Scientist: The target is an antitoxin Xre/MbcA/ParS-like toxin-binding domain-containing protein from an unclassified Halomonas.

Target sequence: MAPNEKRSDLLKALEGSFRRFDEPCTPVLDLDDTADRASMMLLAEISDDWRLSNGEVIALLGSMPIPPLSVEQRERILELSRLHYYLGILYEPGMCREWIRRRMPLFDGRSLIESAIIDSTAVRYAMGRVLALINGDFS

Starting nanobody, numbered sequentially: EVQLQASGGGLVQAGGSLRLSCAASRSDFIIFLMGWYRQAPGKQRELVASITFSGFTYYPDSVKGRFAISRDNAENTVYLQMNSLKPEDTAVYYCNTLLGDGREFWGQGTQVTVSS

Computed backbone of the complex, before any changes:
Amino acid sequence: MAPNEKRSDLLKALEGSFRRFDEPCTPVLDLDDTADRASMMLLAEISDDWRLSNGEVIALLGSMPIPPLSVEQRERILELSRLHYYLGILYEPGMCREWIRRRMPLFDGRSLIESAIIDSTAVRYAMGRVLALINGDFS
Amino acid sequence: EVQLQASGGGLVQAGGSLRLSCAASRSDFIIFLMGWYRQAPGKQRELVASITFSGFTYYPDSVKGRFAISRDNAENTVYLQMNSLKPEDTAVYYCNTLLGDGREFWGQGTQVTVSS
């Protein structure tokens, strides 16, 4: 099974098995581990600003980040935090919420969230493109 | 490499207030998260307040409503306003930062002593 198909099948199975899939993401913050708390603070900010559901967090990060976090999970949250920061330079909050869900040629006709389901590098790719726009590398 | 300079500690009577500040040296990376931790003798270091670059805050129940964290992004400085201080707030207070590349840095700490 190709990685993109496996990831899509997992998300569909989670939707069917866990009714909370479409509920707002509420990251746990009362944690002992400093690095996990830092990562979960960043995720909480992004989730609140973008009004992310649990399913959308899984799509963007590839898994539900439940502490204790792996190094990979912390790195993915930091990548998402970079995108959150840079996108906020370009757009007002309402536009940021629309942008992550809008289907665009940049993602071959998919949204960022849809692309993240099938491509584990989608968030990093999006961050690079947003940063290039901010720096004026193309119009 | 970010260097953190904390100040504002001291001796205060119970019920009093102190304001801590922590200035971070210049960095090429955005400081995504700044925070204050404390450690009393014989105890583990615990978080007292955290703030993201956009102002999202977190406080544990032990200080909620009494402590307020804020930051000045232009000066890379974080503040902790501590009101209604209690003897159990006595500790060394440490600031820390998380940069956009994932590195964390810690200050050397400042002593806060609350007498009854």
């Amino acid at each position: 099974m190709a990685p993109n198909e496996k990831r899509s099948d997992l998300l569909k199975a989670l939707e069917g098995s866990f009714r909370r899939f479409d509920e707002p993401c509420t990251p746990v913050l009362d944690l002992d581990d400093t690095a996990d708390r830092a990562s979960m603070m960043l995720l909480a900010e992004i989730s609140d600003d973008w009004r992310l559901s649990n399913g959308e967090v899984i799509a963007l990060l590839g898994s539900m980040p439940i502490p204790p976090l792996s190094v990979e999970q912390r790195e993915r949250i930091l990548e998402l935090s970079r995108l959150h920061y840079y996108l906020g330079i370009l757009y007002e909050p309402g536009m940021c919420r629309e942008w992550i869900r809008r289907r665009m040629p940049l993602f071959d006709g998919r949204s960022l969230i849809e692309s993240a389901i099938i491509d584990s590098t989608a968030v990093r790719y999006a961050m690079g493109r947003v940063l290039a726009l901010i720096n004026g590398d193309f119009s | 490499e970010v260097q953190l300079q904390a100040s504002g500690g001291g001796l205060v009577q119970a019920g009093g207030s102190l304001r801590l500040s922590c200035a971070a040296s210049r960095s090429d990376f955005i400081i995504f998260l700044m925070g204050w931790y404390r450690q009393a003798p014989g105890k583990q270091r615990e978080l007292v307040a955290s703030i993201t670059f956009s102002g999202f805050t977190y406080y544990p129940d032990s200080v909620k409503g009494r402590f307020a964290i804020s930051r000045d992004n232009a000066e890379n400085t974080v503040y902790l306003q501590m009101n209604s201080l209690k003897p159990e707030d006595t500790a060394v207070y440490y600031c820390n930062t998380l940069l956009g590349d994932g590195r964390e840095f810690w200050g050397q700490g400042t002593q806060v002593t609350v007498s009854s």

All structures and binding effects discussed here are computed rather than measured.

What does the first trial, Gly102Arg in the binder's CDR3, do?

Colleague: Predicted binding is weaker. Gly102 only grazes the target's Leu78, and the arginine variant has no reliable placement on the target. A long, charged side chain may be hard to fit there. The starting design remains the baseline.

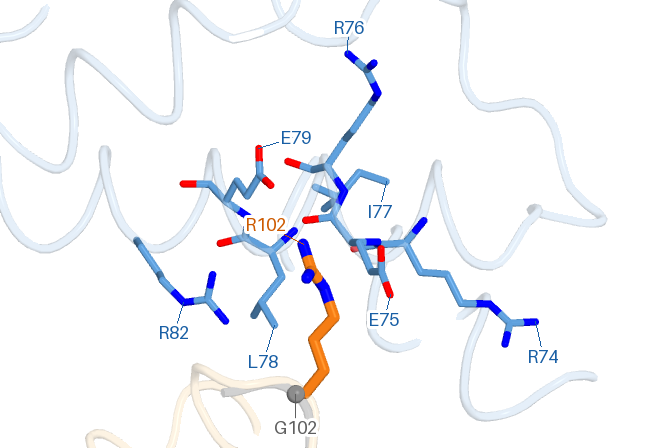
Gly102Arg overlaid on the earlier pose near the target's Leu78 and Arg82, with the old residue gray, the new one orange and target residues blue. The close-ups each come from a single predicted structure, whose polar contacts are dashed; the text goes by what most predictions agree on, which may be fewer bonds.

Scientist: What about Tyr58Ser in CDR2?

Colleague: It scores below the baseline. The tyrosine lies against the target's Leu29 and Met41, both nonpolar partners that suit an aromatic ring. The serine variant's position is uncertain, but so short a side chain probably cannot cover that patch.

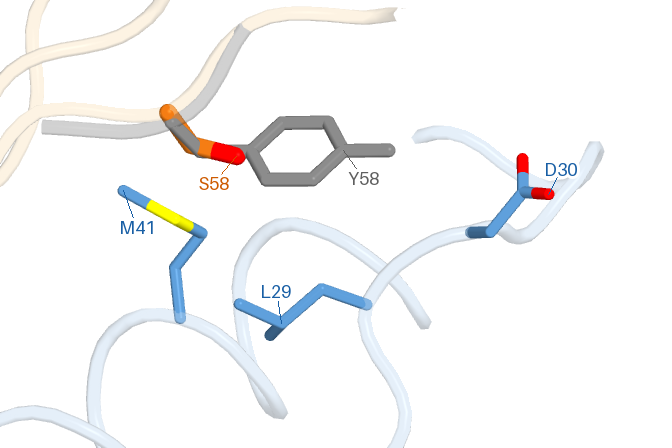
Tyr58Ser overlaid on the earlier pose, with the target's Leu29, Asp30 and Met41.

Scientist: And Leu33Thr, in CDR1?

Colleague: That change is expected to hurt. Leu33 rests on the target's Ala38 and Met41. No dependable pose emerges with threonine, so I can only infer that a shorter, more polar residue suits this greasy spot less well.

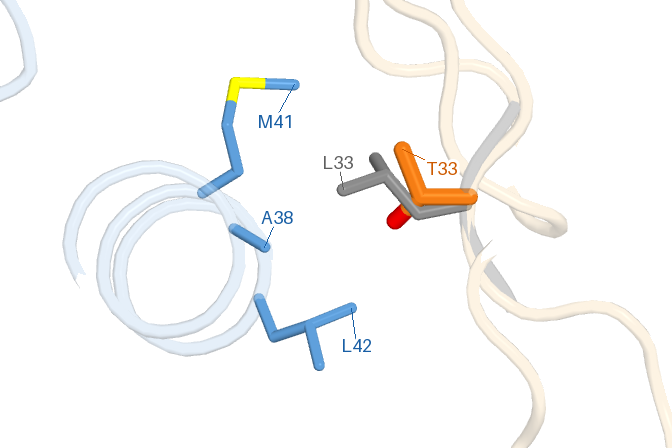
Leu33Thr overlaid on the earlier pose, with the target's Ala38, Met41 and Leu42.

Scientist: How does Ser54Val fare?

Colleague: Predicted affinity is lower. Ser54, in CDR2, makes a hydrogen bond to the target's Glu45. Valine has no hydroxyl to offer a carboxylate, which is a likely reason, although the variant's geometry is unresolved.

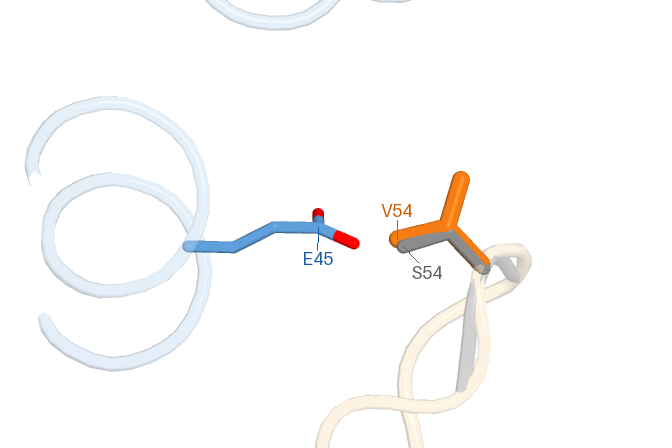
Ser54Val overlaid on the earlier pose, beside the target's Glu45.

Scientist: What happens with Ser50Arg, also in CDR2?

Colleague: It is predicted to be harmful. The small serine sits against the target's Met41, and the arginine variant cannot be placed with confidence. Arginine may crowd the methionine or bring its charge too close to the target's Arg37.

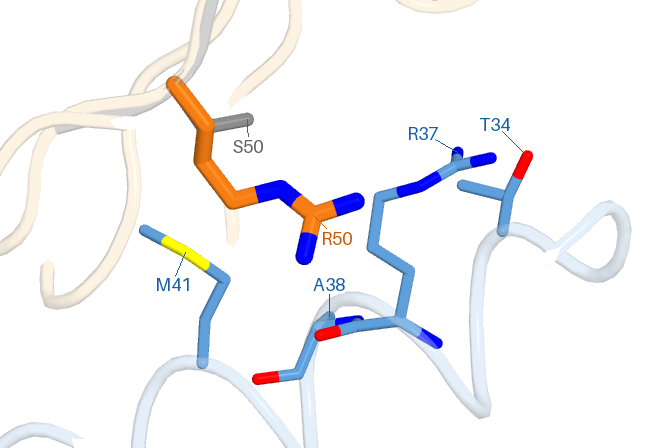
Ser50Arg overlaid on the earlier pose, with the target's Thr34, Arg37, Ala38 and Met41.

Scientist: How about Leu98Val in CDR3?

Colleague: Predicted binding is about the same, and the baseline stays. Leu98 makes only glancing contact with the target's Ala38 and Leu42, so shortening it may sacrifice little. That reading is tentative, because the valine variant's pose is uncertain.

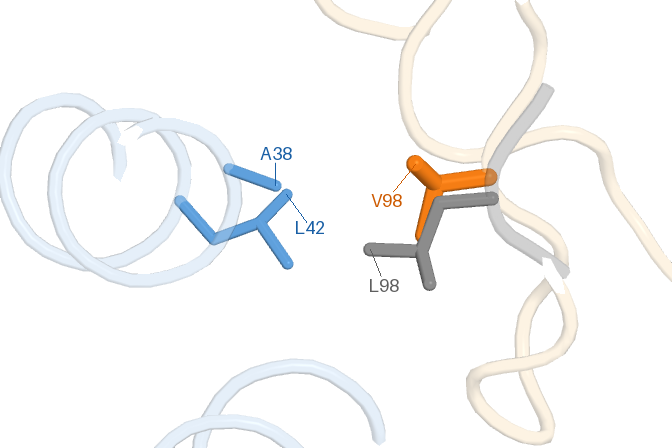
Leu98Val with the target's Ala38 and Leu42.

Scientist: What does Gly102Leu do?

Colleague: This one scores below the baseline. The glycine's faint contact with the target's Leu78 gives way to a complex with no trustworthy arrangement. Since both charged arginine and nonpolar leucine fall short here, the difficulty may be bulk, or the loss of a backbone shape that glycine allows.

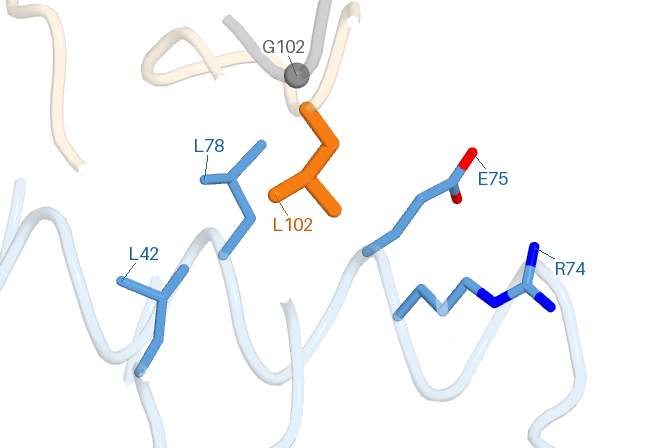
Gly102Leu overlaid on the earlier pose, with the target's Leu42, Arg74, Glu75 and Leu78.

Scientist: And Thr52Lys in CDR2?

Colleague: Predicted binding is weaker. Thr52 both touches the target's Glu45 and hydrogen-bonds to it. Lysine could in principle form a salt bridge with glutamate, but there is no reliable pose to show one. It may be too long for a place where a short hydroxyl side chain already reaches its partner.

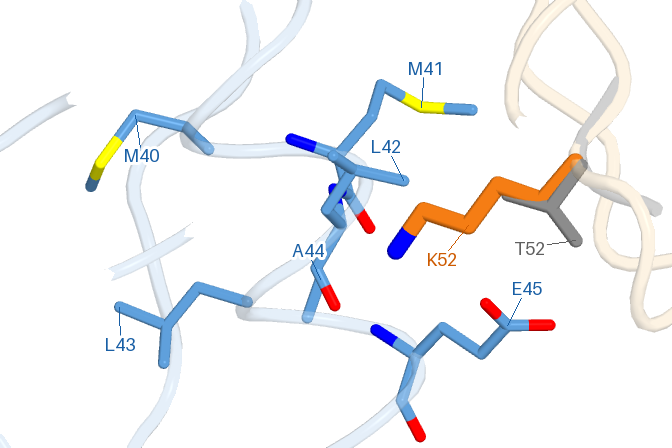
Thr52Lys overlaid on the earlier pose, with the target's Met41, Ala44 and Glu45.

Scientist: What comes of Leu98Tyr?

Colleague: Predicted affinity is higher, and this becomes the new baseline. Where leucine only brushes the target's Ala38 and Leu42, tyrosine settles against both. The binder's Phe32 also gains contact with Leu42. The larger ring seems to fill nonpolar space that leucine leaves open and valine would not reach.

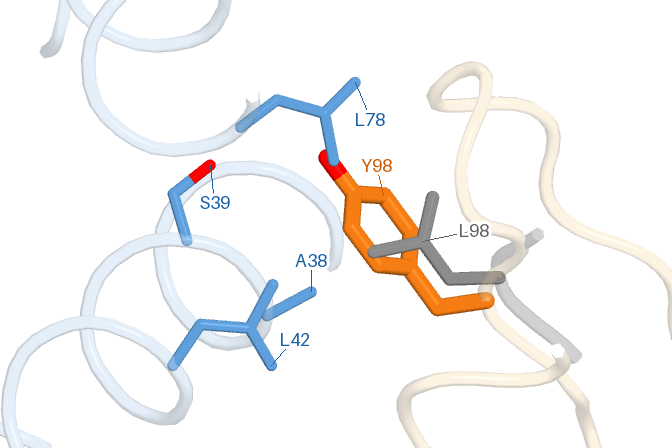
Leu98Tyr with the target's Ala38, Ser39, Leu42 and Leu78.

Scientist: With Tyr98 in place, what does Phe53Tyr do?

Colleague: It scores about level with the baseline and is not carried forward. This CDR2 ring lies against the target's Tyr85 in both versions, and the new hydroxyl adds a hydrogen bond to the target's His84. Such a bond may do little more than replace the ones both groups would make with water.

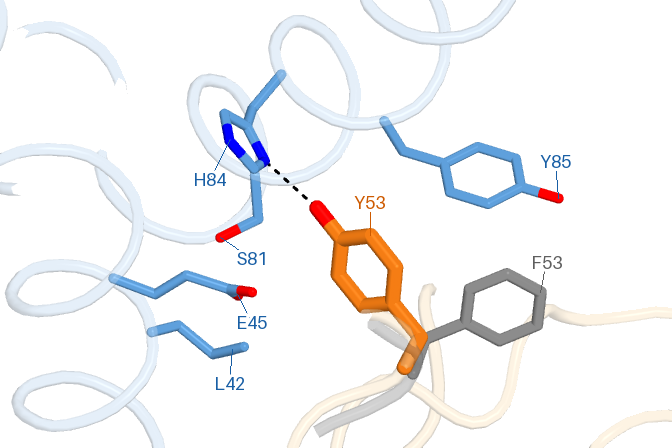
Phe53Tyr with the target's Ser81, His84 and Tyr85.

Scientist: How does Gly100Ser in CDR3 turn out?

Colleague: Predicted binding is much stronger, so Ser100 joins Tyr98 in the baseline. Glycine and serine both make a backbone hydrogen bond to the target's Arg82, and elsewhere the binder's Tyr37 loses a hydrogen bond to the target's Arg37. The contacts therefore don't explain the gain. Serine is less flexible than glycine and might steady the loop, but that is conjecture.

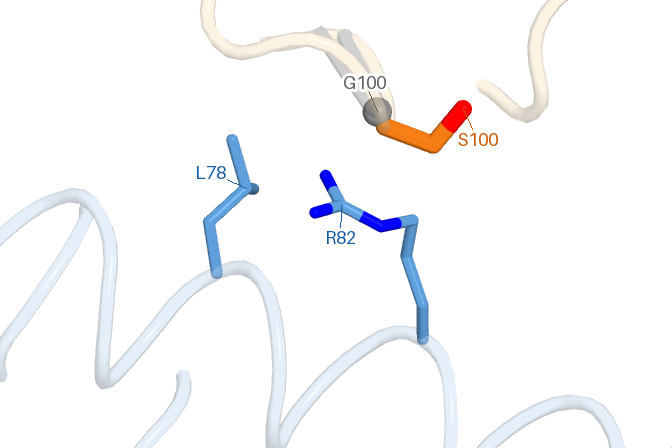
Gly100Ser with the target's Leu78 and Arg82.

Scientist: What about Glu104Gln, further along that loop?

Colleague: The change is predicted to be harmless, with no clear gain, so Glu104 stays. Glutamate hydrogen-bonds to the target's Thr34, and glutamine keeps that bond while also nestling against the threonine. The negative charge appears dispensable, as either side chain can partner a hydroxyl.

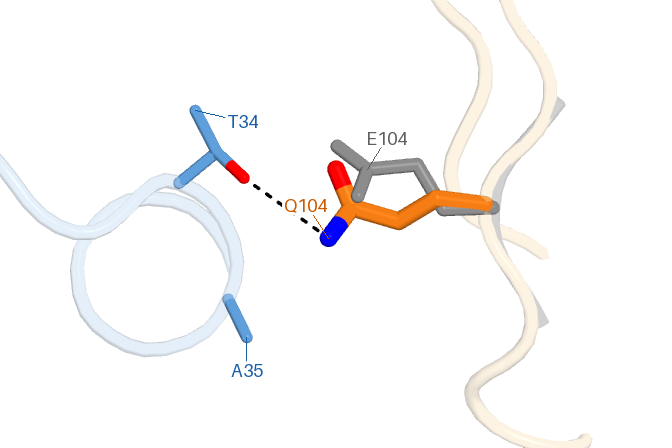
Glu104Gln with the target's Thr34 and Ala35.

Scientist: And Phe32Leu in CDR1?

Colleague: Predicted affinity is about unchanged, and the baseline keeps phenylalanine. Its ring spans the target's Leu42, Leu78, Ser81, Arg82 and Tyr85, whereas leucine reaches only Leu42 and Ser81.

The binder also shifts. Its Tyr98 now meets the target's Ala35 and Leu78, and its Ser100 leans on Arg82, while its Phe56 leaves the target's Asp48 and its Tyr58 leaves Leu29. The new contacts may offset the lost ones.

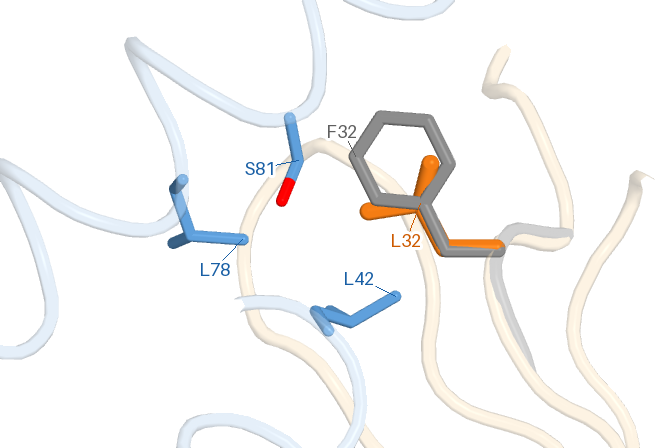
Phe32Leu with the old binder overlaid on the new pose, showing the target's Leu42, Leu78 and Ser81.

Scientist: What does Phe32Gln do at the same position?

Colleague: It is expected to hurt. Glutamine still touches the target's Leu42 and forms a hydrogen bond to Ser81, but gives up the ring's contacts with Leu78, Arg82 and Tyr85. The pose moves again, bringing the binder's Tyr98 onto Leu78 and its Ser100 against Arg82. Leucine holds its ground after a similar rearrangement, which suggests that a polar amide is less suited to this partly nonpolar site.

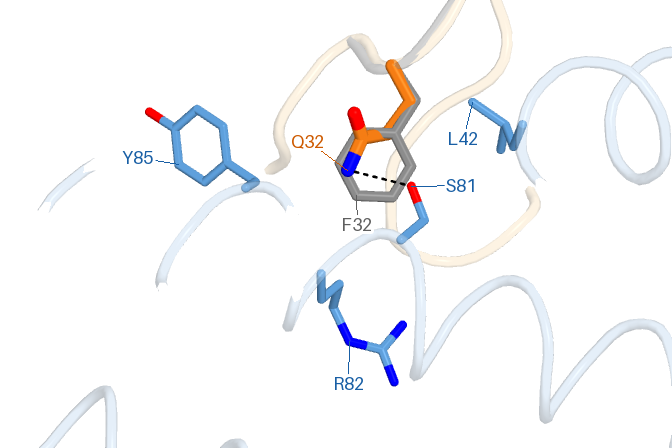
Phe32Gln with the old binder overlaid on the new pose, showing the target's Leu42, Ser81, Arg82 and Tyr85.

Scientist: How does Tyr98Gly compare?

Colleague: It scores far below the baseline. Glycine removes the ring that covers the target's Ala38 and Leu42, and the variant has no well-defined pose. Taken with leucine and valine, this suggests that the position rewards a large side chain. Glycine may also loosen the loop.

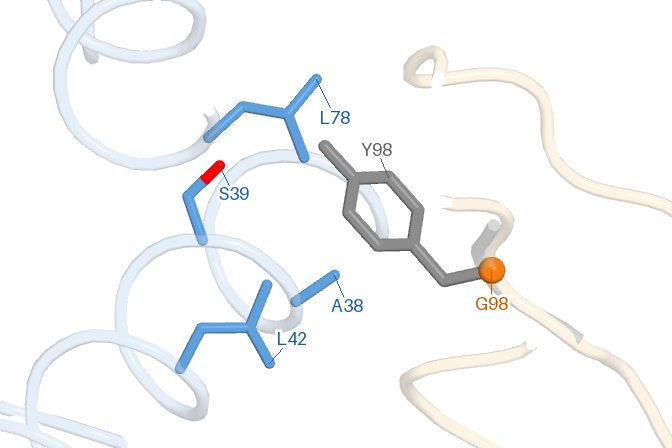
Tyr98Gly overlaid on the earlier pose, with the target's Ala38, Ser39, Leu42 and Leu78.

Scientist: And Phe32Ile?

Colleague: Predicted binding is much weaker. Phenylalanine's broad contact, from the target's Leu42 across to Tyr85, is replaced by a complex too uncertain to interpret. Being nonpolar is evidently not enough, since leucine is tolerated and even glutamine costs less. Isoleucine branches right next to the backbone, unlike those two or phenylalanine, and that shape may fit poorly.

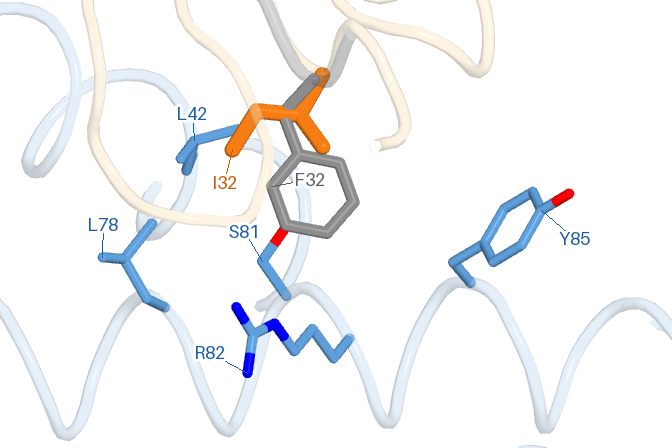
Phe32Ile with the target's Leu42, Leu78, Ser81, Arg82 and Tyr85.

Scientist: Which design comes out best overall?

Colleague: The one carrying Leu98Tyr/Gly100Ser. Its predicted binding is much stronger than the starting design's, though the modelled interface is only moderately confident.

Final sequence: EVQLQASGGGLVQAGGSLRLSCAASRSDFIIFLMGWYRQAPGKQRELVASITFSGFTYYPDSVKGRFAISRDNAENTVYLQMNSLKPEDTAVYYCNTYLSDGREFWGQGTQVTVSS

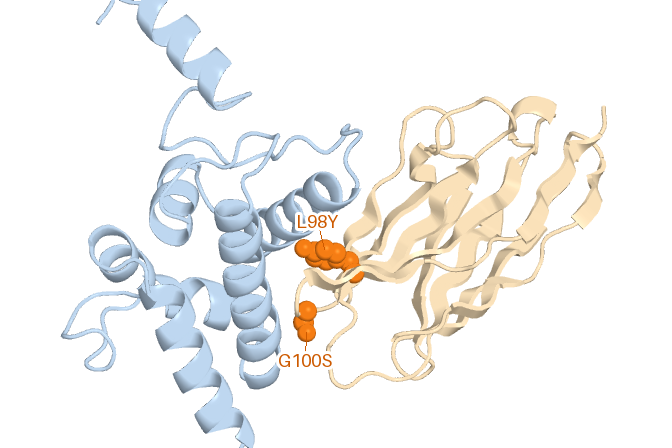
The whole final complex, with the target pale blue, the binder pale orange and the side chains that differ from the start as orange spheres.

Scientist: So what does this target want from a binder?

Colleague: The predictions favor nonpolar cover over a mostly helical surface. The binder's Leu33, Tyr58 and Tyr98 together cover the target's Leu29, Ala38, Met41 and Leu42, with an aromatic ring the best option tried at 58 and 98. The binder's Phe32 bridges from Leu42 to the helix bearing Leu78 and Tyr85, and leucine can stand in for it. Either phenylalanine or tyrosine serves at binder position 53. The binder's Ile30, Tyr37, Leu47 and Phe56 also make contact, but are untested.

Among polar residues, the predictions favor short hydroxyl side chains at binder positions 52 and 54, facing the target's Glu45. They prefer serine to glycine at 100, whose backbone bonds to the target's Arg82, and accept glutamate or glutamine at 104, beside the target's Thr34.

They argue against long, positively charged side chains at binder positions 50 and 52, bulk at 102, valine at 54, isoleucine or glutamine at 32, and stripping nonpolar surface from 33, 58 or 98. An extra hydrogen bond alone is no promise of higher predicted affinity.